User: The target is thioredoxin from Alteribacillus: MENETSILLFSKEENLYEEKPYYQALLHLNKQCGNEEMNIKIVSANNNDLVKYLGIKTFPSLYVMEGKNMQSVYEGEADSFNIETFLKKNIRCEKGKEMND

The starting design is a nanobody: EVQLVESGGGLVQAGGSLRLSCAASGFTFSIIEMTWYRQAPGKEREWVAAIILGTDIKYADSVKGRFTISRDNSKNTVYLQMNSLKPEDTAVYYCNVFVDDDNDLAYDYWGQGTQVTVSS

Predicted structure:
């Protein structure tokens, strides 16, 4: 419980339409992992303490957190397949309690 | 067969209110994002308000505190409550629904638009 995975998408609101592949990839992750265990948040780039704390300079960027610790980051192309590939490598779904479809 | 029908536009005095509706029909897809856009003559289309992944609500700075996006899941309808309207809110308002089908293919659907005109 204490080490639950959190996924933070740091969004630049001017580019909302261009961020759609990220939203699709996150929806697919929820379907695969039994979304009740995933804490997905979309964080605005504007005036955000986390952006300053983490030193984020590329938007959008996708951060995988385990509890309070940053584990990995994706800053690549806005492509649903590449984003899903990143998520699959860096997110561990609980097998005994998760939807496997 | 997928249809998005916007309604609720019209002519209103500055300071007034309008409520836009976007009724979606003809699909059973998972909804990724529901967004209102607007386009004034001679300007680029811009997003106004969005519901992302069912729970994250975003507003453009120009409408924060005046517009409210909401959704009625039982009717597959998204609403935009527009209060304290200003002449610069004059535009054609479009509903955009981004969906994921049973084969994990994503589709953008757009409504035909509804005119909002705010007189000074």
């Amino acid at each position: 419980m204490e080490n639950e995975t959190s996924i933070l998408l740091f969004s630049k609101e001017e580019n909302l339409y261009e961020e759609k592949p990220y939203y699709q990839a996150l929806l697919h992750l929820n379907k695969q992992c039994g979304n009740e265990e995933m804490n997905i948040k979309i964080v605005s780039a504007n005036n955000n303490d986390l952006v300053k704390y983490l030193g984020i300079k590329t938007f959008p960027s996708l951060y995988v957190m385990e509890g309070k610790n940053m584990q990995s980051v994706y800053e690549g192309e806005a492509d649903s397949f590449n984003i899903e590939t990143f998520l699959k490598k860096n997110i561990r779904c609980e097998k005994g309690k998760e939807m496997n479809d | 067969e997928v249809q998005l029908v916007e309604s609720g536009g019209g002519l209103v005095q500055a300071g007034g209110s309008l409520r836009l509706s976007c009724a979606a029909s003809g699909f059973t897809f998972s909804i990724i994002e529901m967004t209102w856009y607007r386009q004034a003559p001679g300007k680029e289309r811009e997003w106004v308000a969005a519901i992302i992944l069912g729970t994250d609500i975003k507003y453009a700075d120009s409408v924060k505190g005046r517009f409210t996006i909401s959704r009625d899941n039982s009717k597959n309808t998204v609403y935009l409550q527009m209060n304290s309207l200003k002449p610069e809110d004059t535009a054609v308002y479009y509903c955009n629904v981004f969906v994921d089908d049973d084969n994990d293919l994503a589709y953008d659907y757009w409504g035909q638009g509804t005119q909002v005109t705010v007189s000074s």

How does it sit on the target?

Expert: It lies mainly against a helical surface. All structures and binding effects here are computed predictions, not experimental findings. Numbering runs sequentially along each chain, without an antibody scheme.

The binder's Ile32 in CDR1 and Ile52, Leu53 and Asp56 in CDR2 cover a hydrophobic patch formed by the target's Tyr23, Leu26, Leu27 and Ile42. The binder's Glu33, Asn96, Phe98 and Asp108 surround the target's Lys20, while CDR3 also reaches Gln24, His28 and Lys31. In the framework, Trp47 meets the target's Glu13 and Leu16, and Trp110 meets its Tyr17.

This design is the reference until a candidate improves on it and takes over. Every replacement is made in the binder.

User: What does I52F do?

Expert: It is predicted to diminish binding sharply. Ile52 nestles against the target's Tyr23 and Ile42, whereas the candidate has no reliable placement. A rigid ring may be too bulky there.

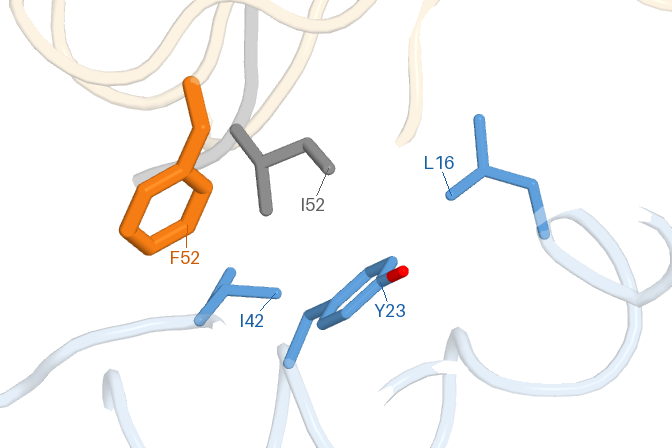
I52F overlaid on the reference pose near target Leu16, Tyr23 and Ile42, with the old side chain gray, the new one orange and target residues blue. These views use one predicted model apiece and draw its polar contacts as dashes; some don't hold up in repeat predictions, and the text doesn't count them.

User: And L53S, next door?

Expert: This is predicted to be very harmful. Leu53 rests on the target's Leu26 and Leu27, and with serine the binding arrangement becomes uncertain. A short polar group probably covers those leucines poorly.

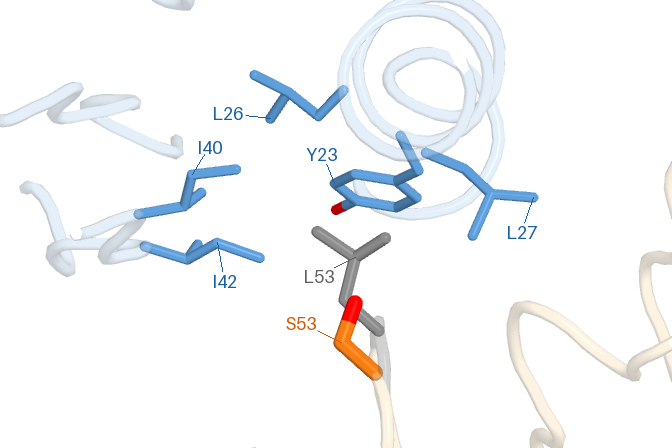
L53S overlaid on the reference pose near target Leu26 and Leu27.

User: How does A106G fare?

Expert: It is predicted to be harmful. Ala106 in CDR3 touches the target's Gln24, and the glycine candidate lacks a dependable pose. Removing the methyl group may both cost that contact and loosen the loop.

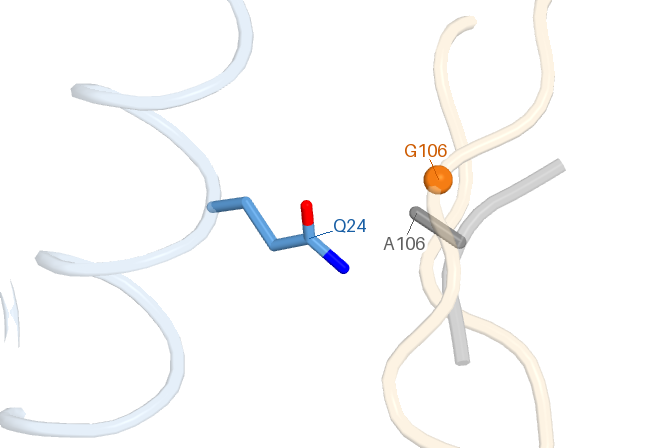
A106G beside target Gln24.

User: What about I52Y?

Expert: Tyrosine is predicted to diminish binding greatly. Isoleucine's fit against the target's Tyr23 and Ile42 again gives way to an uncertain pose, suggesting too little room for a ring, with or without a hydroxyl.

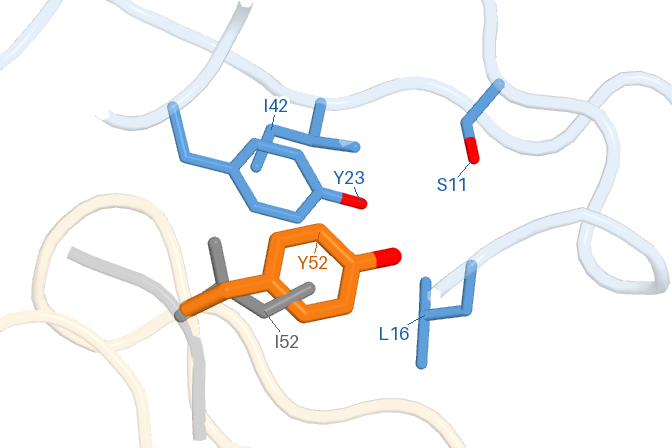
I52Y overlaid on the reference pose near target Leu16, Tyr23 and Ile42.

User: Suppose A106Q and D108Y are combined?

Expert: The pair is predicted to be very harmful. In the reference, Ala106 meets the target's Gln24, while Asp108 hydrogen-bonds to its Tyr17 and forms a salt bridge with its Lys20. The candidate cannot be placed with confidence. Added bulk or lost charge could be responsible, and the replacements cannot be judged separately.

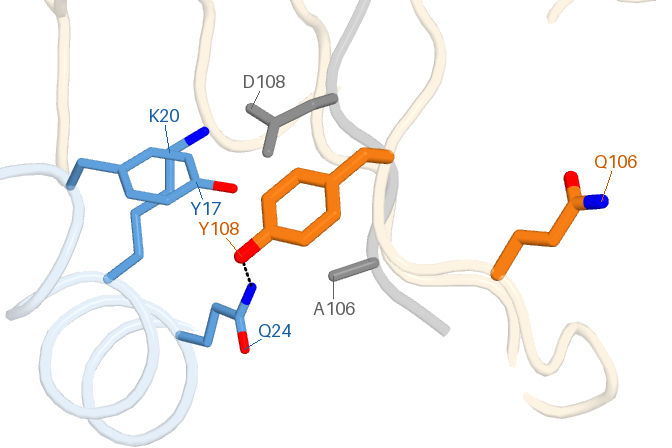
A106Q and D108Y near target Tyr17, Lys20 and Gln24.

User: What happens with S30T and L105N?

Expert: Together they are predicted to boost binding, so this candidate becomes the reference. Ser30 only grazes the target's Leu27 and Lys31, whereas Thr30 settles against Leu27. Position 105 merely brushes the target's Gln24 before and after, and the binder's Phe98 gains contact with that glutamine. Threonine's extra methyl may help, but neither replacement can be credited alone.

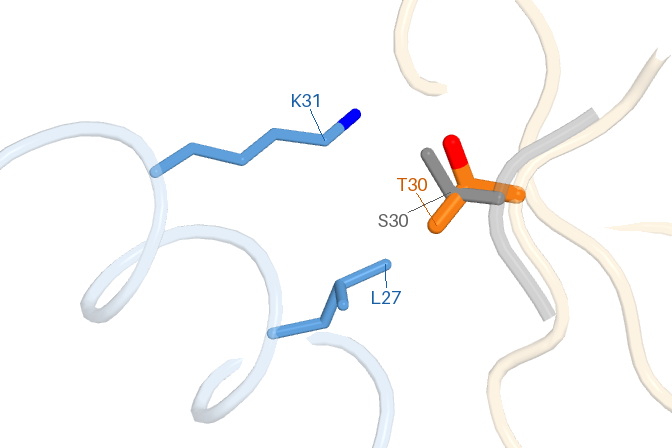
S30T near target Leu27 and Lys31.

User: How about D56S with D108Y?

Expert: That combination is predicted to diminish binding severely. Ser56 still touches the target's Ile42 but loses aspartate's hydrogen bond to its backbone. Tyr108 leans on the target's Lys20, giving up the salt bridge to it and the hydrogen bond to Tyr17.

Elsewhere, the binder gains contacts with the target's Ser11, Leu16 and Tyr17, but Trp47 lets go of target Glu13 and Glu33 of target Tyr23. The interface seems to shift, and either replacement could be the cause.

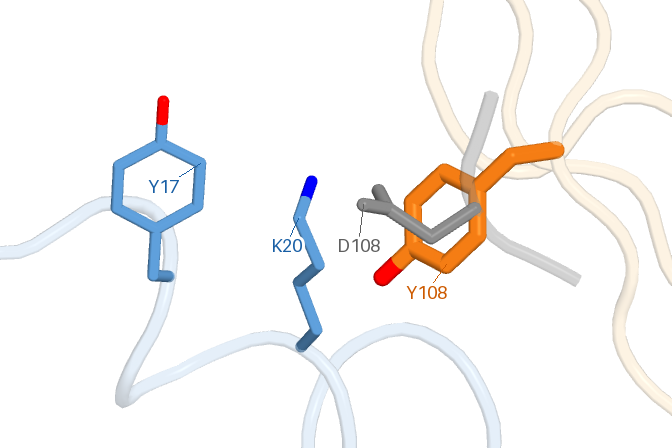
D108Y near target Tyr17 and Lys20.

User: What if E33K reverses a charge?

Expert: It is predicted to be highly harmful. Glu33 forms a salt bridge with the target's Lys20 and lies against Tyr23. Lysine yields no trustworthy pose, plausibly because it trades that attraction for repulsion.

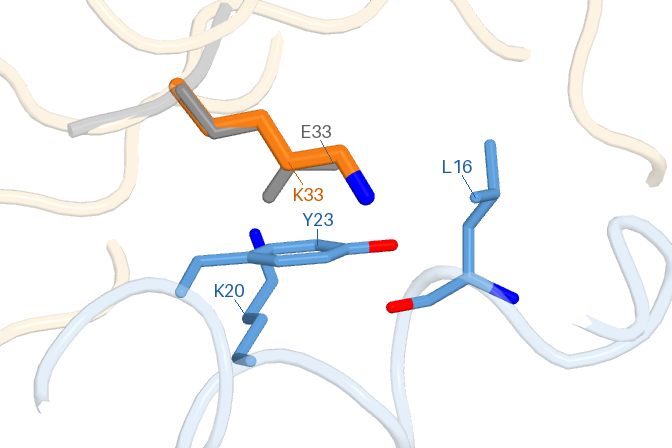
E33K overlaid on the reference pose near target Leu16, Lys20 and Tyr23.

User: And F98E?

Expert: Glutamate here is predicted to diminish binding sharply. Phe98 lies against the target's Lys20 and Gln24, and without it the placement is uncertain. Although an acid could pair with lysine, the ring's broad nonpolar surface appears to matter more.

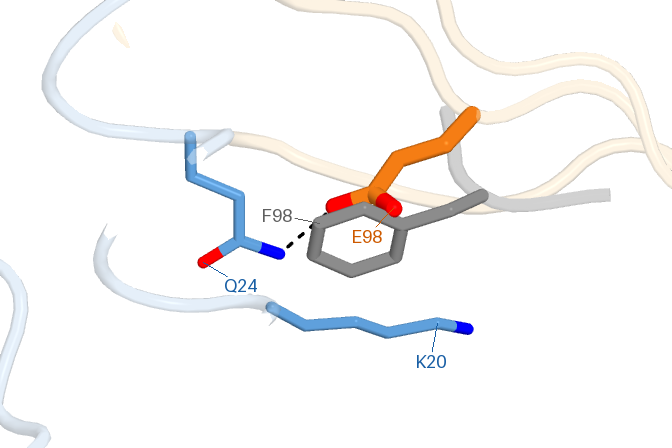
F98E near target Lys20 and Gln24.

User: What comes of T30F plus F98S?

Expert: They are predicted to be very harmful together. Thr30 meets the target's Leu27 and Phe98 its Lys20 and Gln24, but no dependable complex emerges for the candidate. Crowding at 30, a gap at 98, or both could explain it.

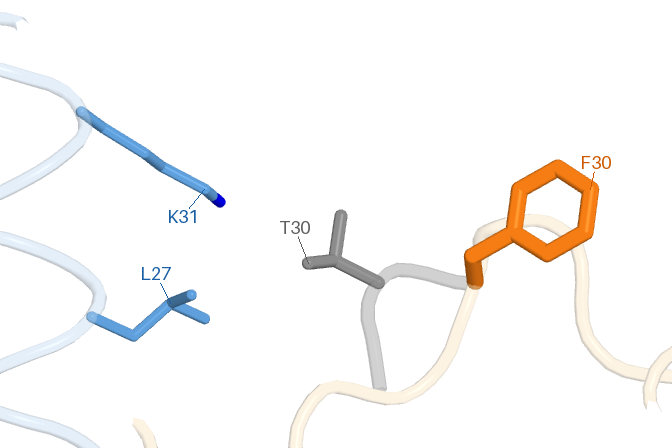
T30F overlaid on the reference pose near target Leu27 and Lys31.

User: How does L53A compare?

Expert: It is predicted to diminish binding greatly. As with serine, the pose becomes unreliable. Alanine is nonpolar, so leucine's reach toward the target's Leu26 and Leu27 probably matters as well as its hydrophobicity.

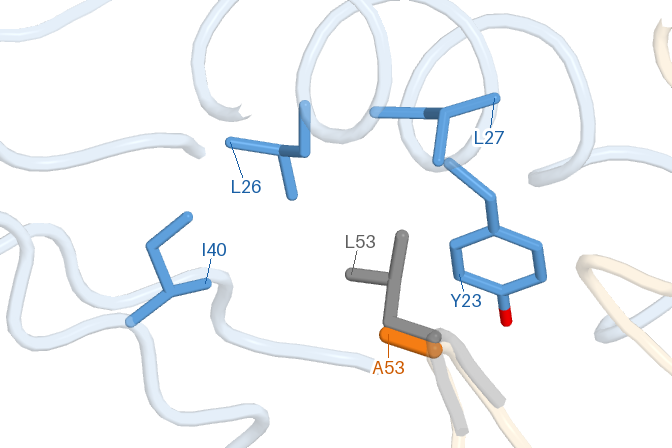
L53A overlaid on the reference pose near target Leu26 and Leu27.

User: What does M34T do?

Expert: This replacement is predicted to be helpful, and it joins the reference. Neither methionine nor threonine touches the target consistently, so contacts do not explain the gain. An indirect effect on the shape of CDR1 is possible.

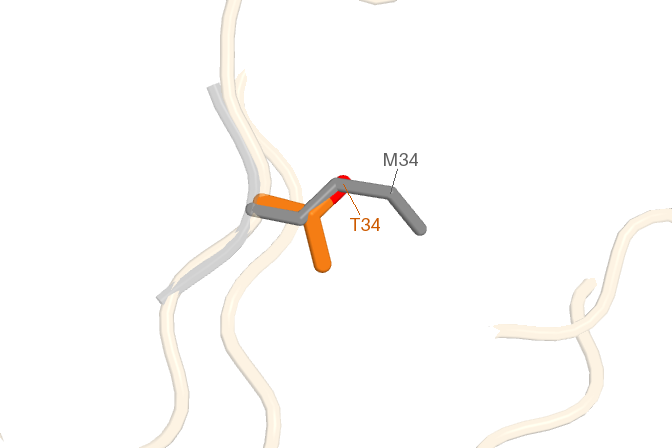
M34T, with no target residue close enough to be drawn.

User: And D56I?

Expert: Isoleucine is predicted to boost binding and is carried forward into the reference. Asp56 touches the target's Ile42 and hydrogen-bonds to its backbone. Ile56 gives up that bond but lies against both Ile40 and Ile42. Extending the hydrophobic patch onto this strand apparently outweighs the lost bond.

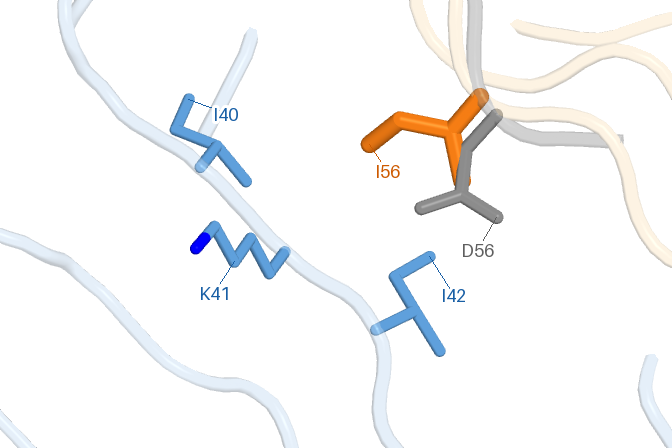
D56I beside target Ile40, Lys41 and Ile42.

User: What is the effect of A106Y?

Expert: It is predicted to be very harmful. Tyrosine touches the target's Gln24 just as alanine does, and the binder's Asp104 even gains a hydrogen bond to target His28, so the contacts do not account for the decline. Taken with the glycine result, it suggests that a small side chain suits this loop best.

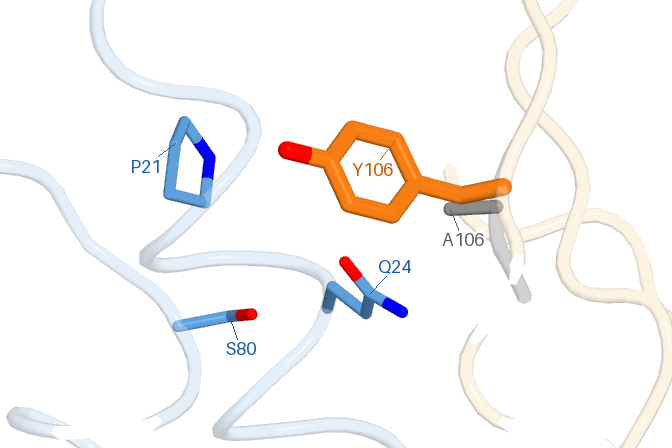
A106Y near target Pro21, Gln24 and Ser80.

User: How about E33L?

Expert: Leucine is predicted to diminish binding severely. It touches the target's Lys20 and Tyr23 but cannot form glutamate's salt bridge. The binder's Asn96 also loses its hydrogen bond to Lys20, and Phe98 and Ala106 part from target Gln24. Asp108, unpaired with Lys20 in the current reference, picks up a salt bridge to it, apparently without compensating. As with E33K, the acid at 33 seems important.

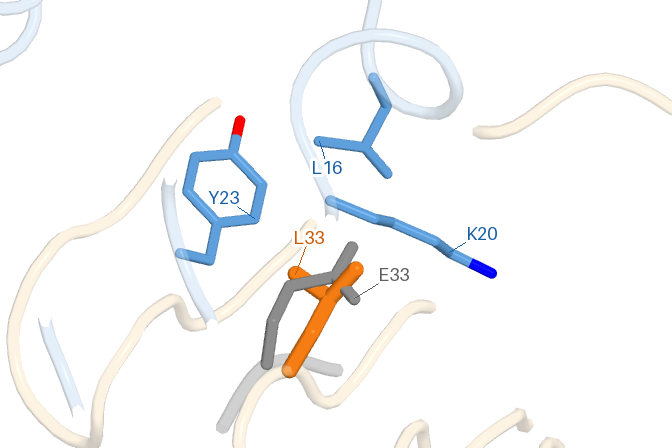
E33L near target Leu16, Lys20 and Tyr23.

User: What does D108I bring?

Expert: It is predicted to be highly harmful. Isoleucine touches the target's Tyr17 and Lys20 but forfeits aspartate's hydrogen bond to Tyr17. The binder's Trp110 leaves that tyrosine, and Ala106 leaves target Gln24. The binder's Lys58 trades a salt bridge with target Glu13 for contacts with Ser11 and Leu16, while its Asp61 comes near the like-charged Glu13. Asp108 may therefore help hold the binder's orientation, which also fits both D108Y candidates.

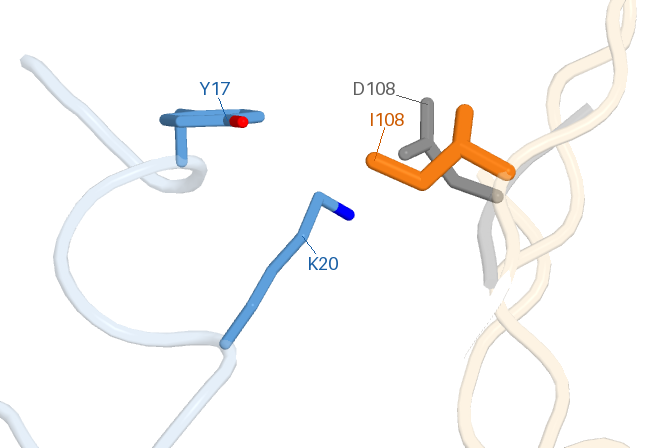
D108I near target Tyr17 and Lys20.

User: And D100E?

Expert: This is predicted to be harmless, leaving binding about the same, so the reference keeps aspartate. Both acids touch the target's Leu27, hydrogen-bond to His28 and form a salt bridge with Lys31. Glutamate adds a hydrogen bond to target Gln24, while the binder's Ala106 loses contact with it. These changes may cancel out.

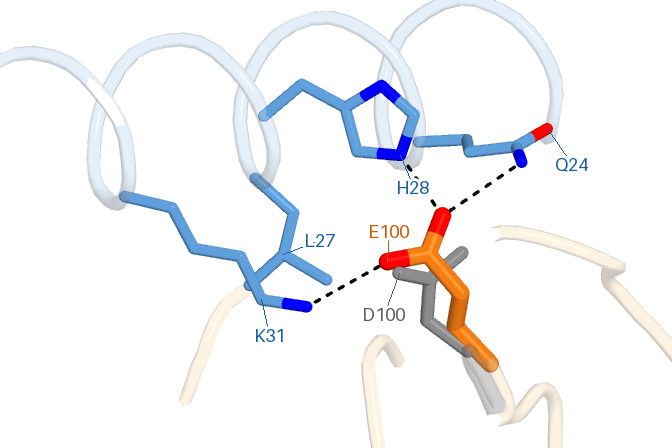
D100E among target Gln24, Leu27, His28 and Lys31.

User: What happens with F98I?

Expert: It is predicted to diminish binding sharply. Isoleucine keeps contact with the target's Lys20 but not Gln24, and Lys20 loses both its salt bridge to the binder's Glu33 and its hydrogen bond to Asn96. The ring may hold the lysine in position for those partners, a job that glutamate and serine would also do poorly.

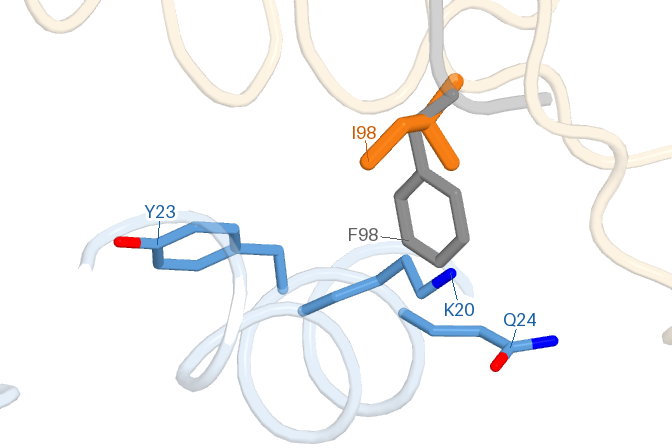
F98I near target Lys20, Tyr23 and Gln24.

User: What about T30D with E33G?

Expert: The pair is predicted to be very harmful. Asp30 exchanges threonine's contact with target Leu27 for a salt bridge to Lys31, while Gly33 loses both Lys20 and Tyr23. The binder's Asp108 pairs with Lys20, but Lys58 loses its bridge to target Glu13, and Phe98 and Ala106 leave target Gln24. The resemblance to E33L points toward the missing Glu33, though T30D may contribute.

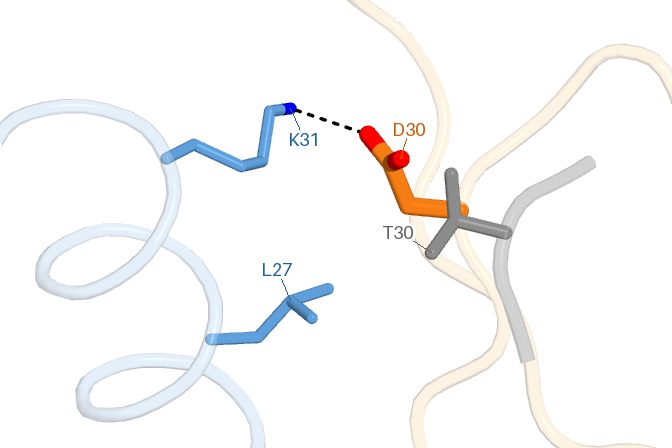
T30D near target Leu27 and Lys31.

User: Which design is best overall?

Expert: The one carrying S30T, M34T, D56I and L105N. It is predicted to bind far better than the starting design, and its interface is modelled with confidence.

Its sequence is: EVQLVESGGGLVQAGGSLRLSCAASGFTFTIIETTWYRQAPGKEREWVAAIILGTIIKYADSVKGRFTISRDNSKNTVYLQMNSLKPEDTAVYYCNVFVDDDNDNAYDYWGQGTQVTVSS

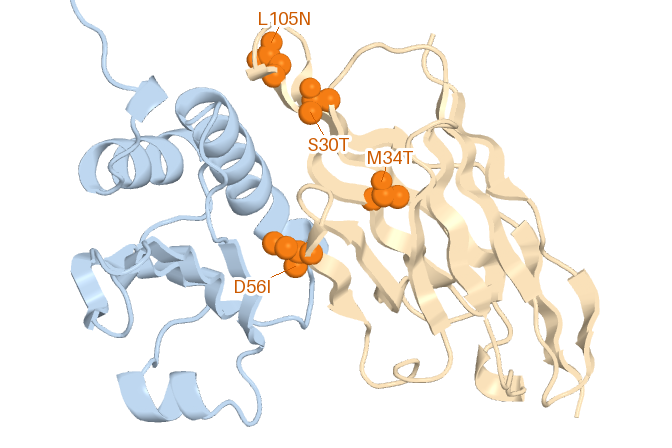
The final complex, with the target pale blue, the binder pale orange and side chains that differ from the start as orange spheres.

User: So what does this target want from a binder?

Expert: The predictions favor aliphatic side chains over the target's Tyr23, Leu26, Leu27, Ile40 and Ile42, supplied by the binder's Ile32, Ile52, Leu53 and Ile56. Fit matters, since rings at 52 and short side chains at 53 both fare badly.

Around the target's Lys20, they favor an acid at binder position 33 and phenylalanine at 98, with Asn96 as a hydrogen-bond partner. Nearby, Asp108 suits the target's Tyr17 and the small Ala106 suits its Gln24. Either acid serves at 100, facing the target's His28 and Lys31. Thr34 is favored without a steady contact, and Thr30 and Asn105 are supported only as a pair. The binder's Trp47, Lys58, Asp104 and Trp110 also take part in the interface, but no candidate tests them.

Beyond keeping those fits, the predictions argue against removing or reversing the charge at 33, losing the ring at 98, placing glycine or tyrosine at 106, and trading the aspartate at 108 for a hydrophobic side chain.